# Fitting a minibinder to MraZ

The surface this binder covers on MraZ, a transcriptional regulator from Sphingomonadales, is built from strands, loops and a little helix. Lysines, arginines and aspartates surround a nonpolar patch, and two helices of the 64-residue minibinder lie across it.

Target sequence: MSDFGGYSGQAYSPAGDKGRFVLPPDFRKAVKESSGGQKILCLAKHDRWKCLVGFGLSRHDELENQLDREEKNAVASGQPFDREMRALRLFGYKKLPFDDSGRFVMPDMLRRRAGIEDGIFIHGGGRFFTVWAPDELANMPAEWEDLQADCEDLIAEAEAKAAKKGGAK

Starting binder: SFSEEEWEEKFEAFLARQDELEDKHGGEITPEVSDEIQDFAISELLGFRATPIRNEEELFAALQ

Co-folded model of the target and the binder:
């Protein structure tokens, strides 16, 4: 039985130089727990939204079960289902090392496909988390307004913290 | 597997390799630099074979 409790909460992390980003502390801990204590982040493009999905290594088996369920549901609803193509999408995630401070280098392909430039907003989703460019989250429909507001608040907080540190005595 | 200290040292080496490759390519993050950095991370930190640039080069050579 896994001690891993899932991904919850939200955070914002400004971009570093050279495609470097920082996985925020709570997500760093959760990913490490999911990855058997290894500092390995799994990252992929979301199927439908212009964002990424992140998770730890233990998600692999859950994705196998998800693939089986999707096929069963498609058969039950009379919908065509290309299992091989779907598997390529589910298991095409990248494995990325990170360090104690949470630093990792985002593959350029993923960064561009998600529209990520100045920073990332991260929101828990239970068995995974989403990683957003704030501008792309802002483009989502009205039912996303609470997440959009949370993102704006966290950016403002980060900017205020950076201004205080940069203007410090 | 690596100790915590060994992992952190290897991660610093990985970042230094990124710096080196970007300097070689004029300070740009290009798809080629990104792929090479990720291949290095796979081989040195993740302990398994990357999708090799060599295989892509072999394919391109075969098409010539």
């Amino acid at each position: 039985m896994s001690d891993f409790g899932g991904y919850s909460g939200q955070a914002y992390s400004p971009a570093g130089d050279k495609g470097r980003f920082v996985l925020p502390p709570d997500f760093r801990k959760a990913v490490k727990e999911s990855s058997g204590g290894q500092k390995i982040l799994c990252l992929a493009k979301h199927d439908r939204w212009k964002c990424l999905v992140g998770f730890g290594l233990s998600r692999h088996d859950e994705l196998e079960n998800q693939l089986d369920r999707e096929e069963k549901n498609a058969v039950a609803s009379g919908q065509p289902f290309d299992r091989e193509m779907r598997a390529l999408r589910l298991f095409g995630y990248k494995k990325l090392p990170f360090d104690d401070s949470g630093r990792f280098v985002m593959p350029d392909m993923l960064r561009r496909r998600a529209g990520i430039e100045d920073g990332i907003f991260i929101h828990g989703g239970g068995r995974f988390f989403t990683v957003w460019a704030p501008d792309e989250l802002a483009n989502m429909p009205a039912e996303w307004e609470d997440l959009q507001a949370d993102c704006e608040d966290l950016i403002a907080e980060a900017e205020a913290k950076a201004a205080k540190k940069g203007g410090a005595k | 597997s690596f100790s915590e200290e060994e992992w952190e040292e290897k991660f610093e080496a990985f970042l230094a390799r990124q710096d080196e490759l970007e300097d070689k390519h004029g300070g740009e993050i290009t798809p080629e630099v990104s792929d090479e950095i990720q291949d290095f991370a796979i081989s040195e930190l993740l302990g398994f074979r990357a999708t090799p640039i060599r295989n892509e080069e072999e394919l391109f050579a075969a098409l010539q």

Every structure and every effect on binding here is a computer prediction, and none has been measured. Each mutation is made in the binder, on the best design so far.

## E8Y

True or false: with E8Y, the binder is predicted to bind less well than the starting design. True, far less well. In the first helix, E8 forms a salt bridge with target K39 and a hydrogen bond to the backbone of target D100. With a bulky, neutral tyrosine there, no reliable binding pose emerges.

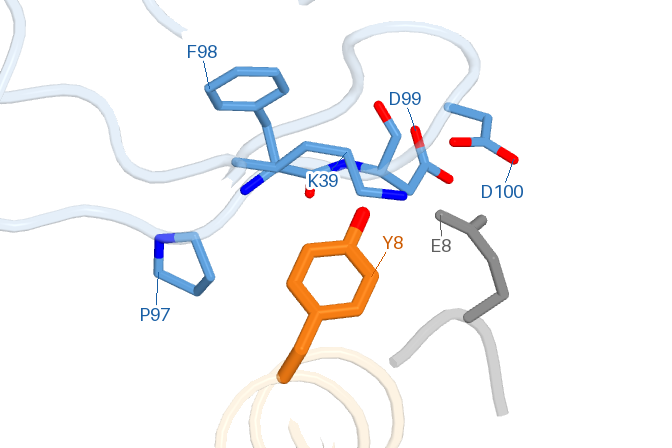
E8Y laid onto the earlier pose near target K39, D99 and D100, with the old side chain gray, the new one orange and target residues blue. Dashes in these pictures mark polar contacts in a single prediction; the text counts only contacts that most of the models share.

## E12M

Would swapping in E12M improve predicted binding? No, it is a large setback. One turn along the helix, E12 pairs with target R103. Methionine cannot make that salt bridge, and the pose becomes uncertain, suggesting that the pairing outweighs any repulsion from nearby target D99.

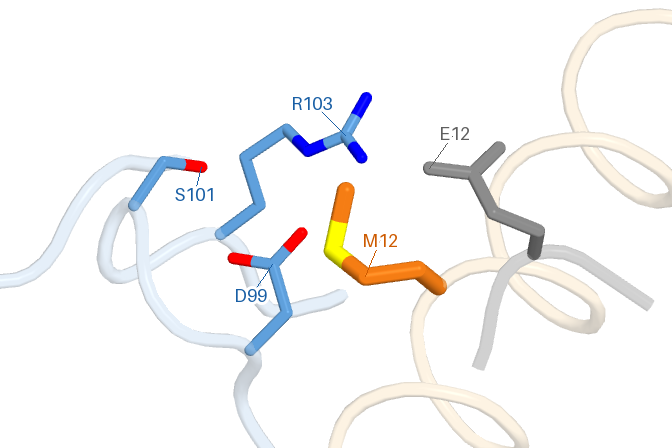
E12M laid onto the earlier pose, beside target D99 and R103.

## L15V

Would L15V hurt the binder's modelled grip? Yes, badly. L15, in the first helix, rests against target R20 and hydrogen-bonds to it through its backbone. Valine is shorter and less suited to helices, either of which might explain why the variant finds no convincing pose.

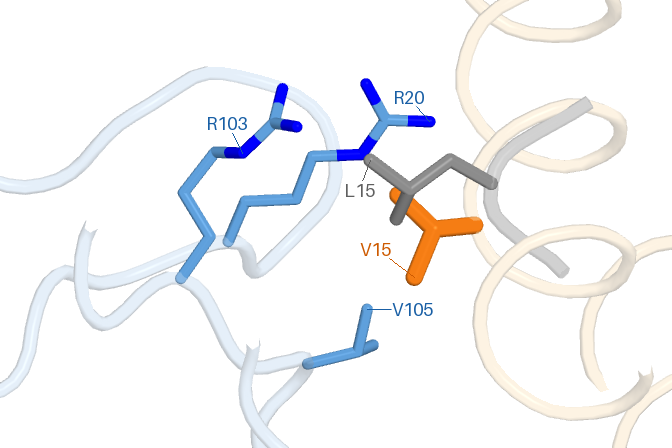
L15V laid onto the earlier pose, near target R20, R103 and V105.

## F11L

True or false: F11L lowers predicted binding. True, by a wide margin. The ring of F11 lies against target P97, F98, D99 and R103. Leucine is also nonpolar, but no dependable pose remains, so this spot probably needs the larger, flatter side chain.

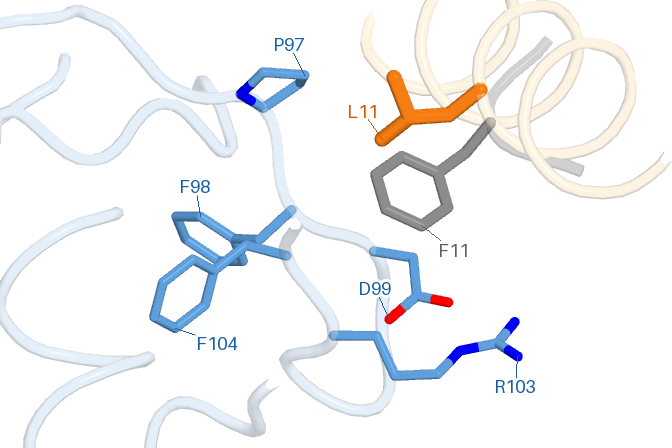
F11L laid onto the earlier pose, among target P97, F98, D99 and R103.

## E8K

Would E8K give us a better predicted binder? No, a plainly weaker one. A positive charge might suit target D99 and D100, yet lysine makes no lasting contact. Like tyrosine, it gives up the salt bridge to target K39, which seems to matter more.

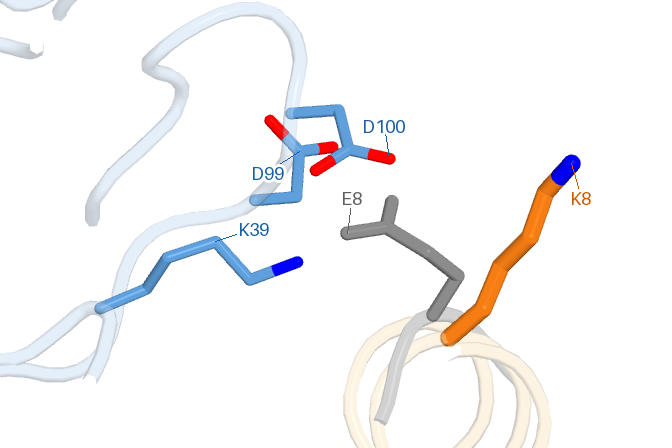
E8K with target K39, D99 and D100.

## I29T

Would I29T loosen the modelled grip? No, it improves it. In the loop between the helices, isoleucine touches target K18, whereas threonine sits against target D108. A smaller, polar side chain may suit these charged surroundings better. This variant becomes the best design so far.

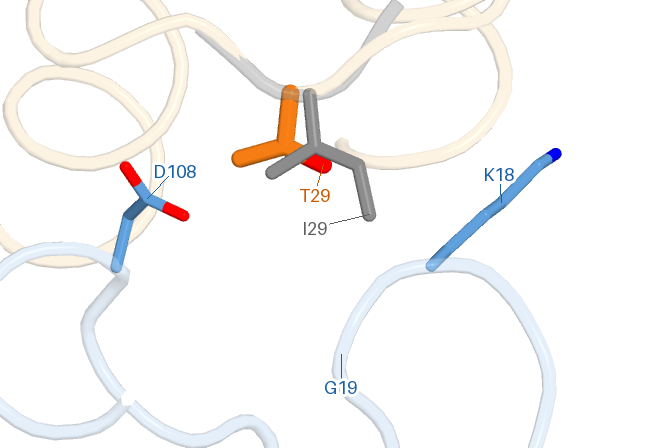
I29T with target K18, G19 and D108.

## E4D

True or false: adding E4D weakens predicted binding. False; it binds about as well. Near the start of the first helix, E4 forms salt bridges with target K32 and K39. The shorter aspartate keeps the charge but holds no steady contact, so those bridges appear dispensable. E4 stays.

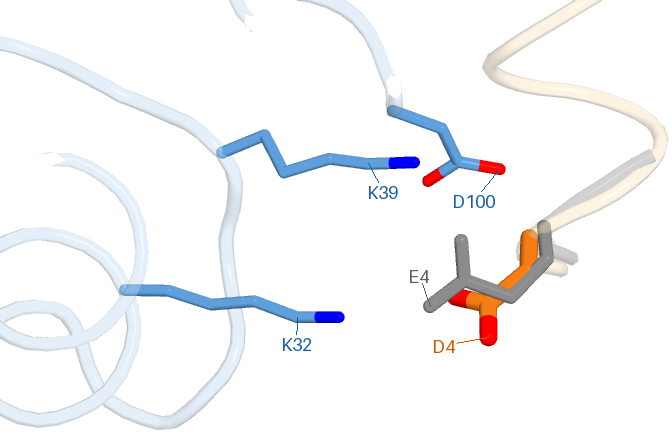
E4D with target K32, K39 and D100.

## K10R

Would switching to K10R improve predicted binding? No, it is a sideways move. Neither lysine nor arginine at this first-helix position engages the target consistently, and the charge is unchanged. The mutation is not kept.

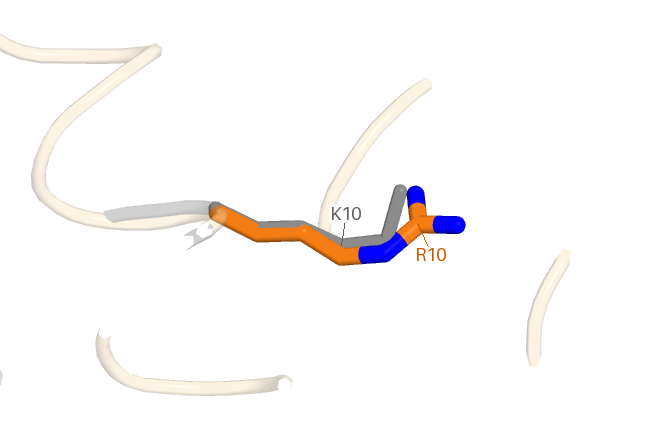
K10R, with no target residue close enough to draw.

## D19W

Would D19W hurt the predicted hold on MraZ? Yes, severely. D19, farther along the first helix, forms salt bridges with target K18 and R20. Tryptophan puts a large neutral ring in place of that charge, and the binder no longer docks with confidence.

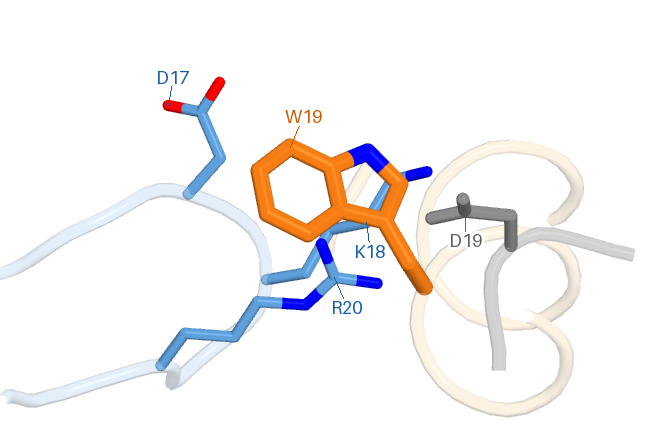
D19W laid onto the earlier pose, near target D17, K18 and R20.

## L45V

True or false: L45V is predicted to bind less well than the best design so far. True, plainly so. At this second-helix position, both leucine and valine touch target P97, and binder W7 even gains a contact with target I40. The contacts do not explain the decline.

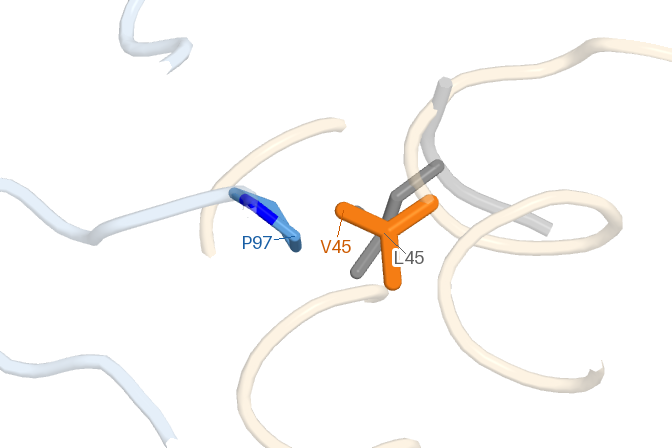
L45V beside target P97.

## E4M

Would trading up or down result from E4M, in predicted binding? Down, and steeply. The salt bridges to target K32 and K39 go, and the pose is no longer trustworthy. Since aspartate loses those bridges harmlessly, what counts may be a negative charge near these lysines.

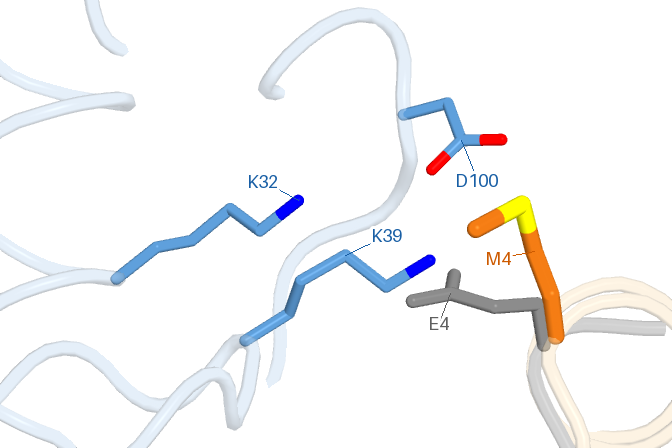
E4M with target K32, K39 and D100.

## D19Y

Would D19Y weaken the computed grip? Yes, greatly. Like tryptophan, tyrosine cannot form salt bridges with target K18 and R20, and it yields no credible pose. Lost charge is a likely cause, though both substitutions also add bulk.

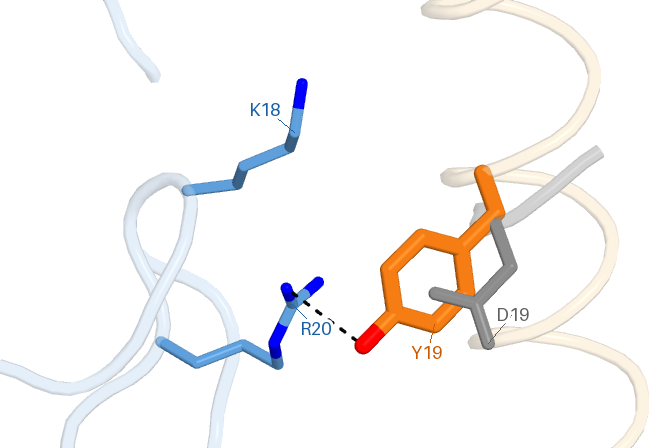
D19Y with target K18 and R20.

## Q38H

True or false: Q38H costs predicted affinity. False; it is about unchanged. In the second helix, Q38 hydrogen-bonds to the backbone of target V105 and touches target P107. Histidine loses the bond but leans on both residues, which may compensate. Q38 stays.

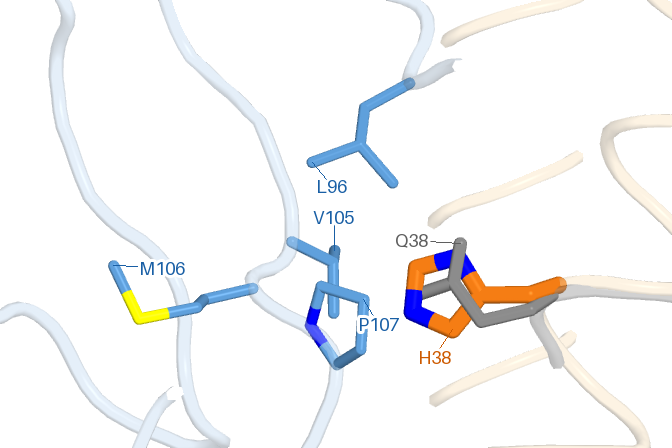
Q38H with target V105, M106 and P107.

## E8Y with T29 in place

Would E8Y improve predicted binding now that the binder carries T29? No, it is again a large setback. Tyrosine removes the links to target K39 and the D100 backbone, and the pose is once more unresolved. The loop mutation does not make up for it.

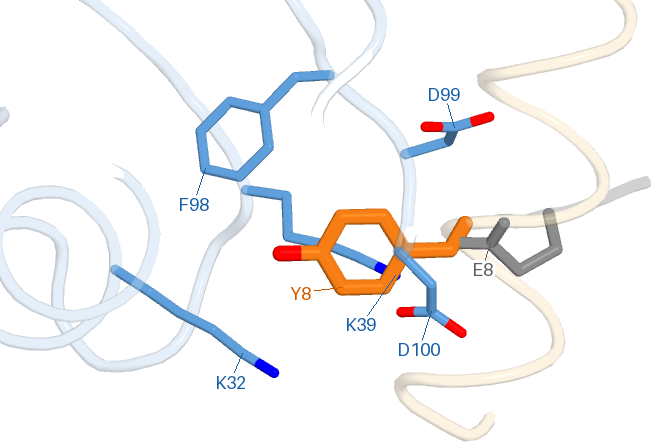
E8Y laid onto the earlier pose, near target K39, D99 and D100.

## D23N

Would D23N hurt the modelled grip? No, binding should hold steady. D23, late in the first helix, only grazes target K18, and neutral asparagine makes no persistent contact. There seems little to lose here, and the mutation is set aside.

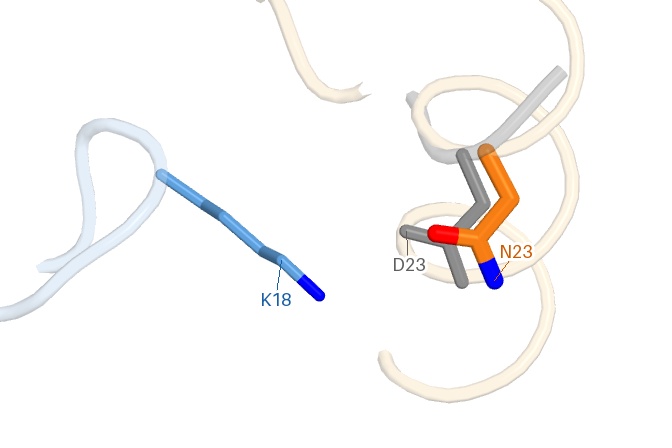
D23N near target K18.

## L45Y

True or false: with L45Y, predicted binding falls below that of the best design so far. False; it is far better, and the mutation is kept. Leucine touches target P97, while tyrosine has no stable contact with MraZ at all.

Instead, the pose shifts. Binder F14 gains contact with target P97, and binder P31 with target D108 and M109. Meanwhile, binder L15 and Q18 lose their hydrogen bonds to target R20, and Q18 also loses its bond to the backbone of target K18. The benefit seems indirect, and the contacts do not reveal how tyrosine causes the shift.

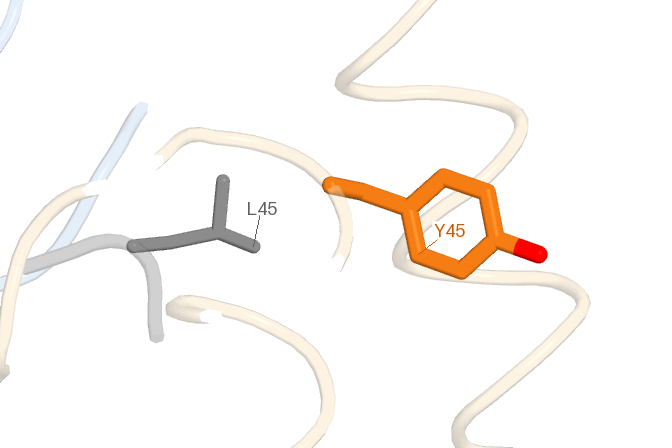
L45Y with the old binder laid onto the new pose, and no target residue close enough to draw.

## What MraZ wants from a binder

The best design overall carries I29T/L45Y. It is predicted to bind far better than the start, with a confidently modelled interface.

Final binder: SFSEEEWEEKFEAFLARQDELEDKHGGETTPEVSDEIQDFAISEYLGFRATPIRNEEELFAALQ

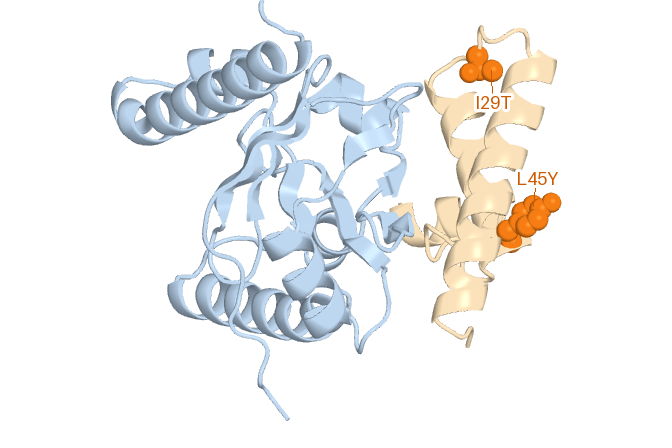
The final complex, with the target pale blue, the binder pale orange and the changed side chains as orange spheres.

The predictions favor a nonpolar center around target P97, covered by binder W7, F11, F14, I42, L46 and F48. Of these only F11 is tested, and it prefers its aromatic ring to leucine. Nearby, binder L15 is favored over valine against target R20.

Around that center, they favor acidic binder residues facing the target's positive charges: E8 at K39, E12 at R103, and D19 at K18 and R20. Binder position 4 accepts glutamate or aspartate. On the second helix, the final model places binder P31, E32 and D35 against the target's P107 to R112 stretch and pairs binder D39 with target K94, though no mutation tests these contacts.

Threonine is favored at binder position 29 and tyrosine at 45, although neither holds a steady contact in the final model, while positions 10, 23 and 38 tolerate the modest changes tried. The predictions argue against shrinking binder residues 11, 15 or 45, reversing the charge at 8, or replacing the acids at 4, 8, 12 and 19 with hydrophobic or aromatic side chains.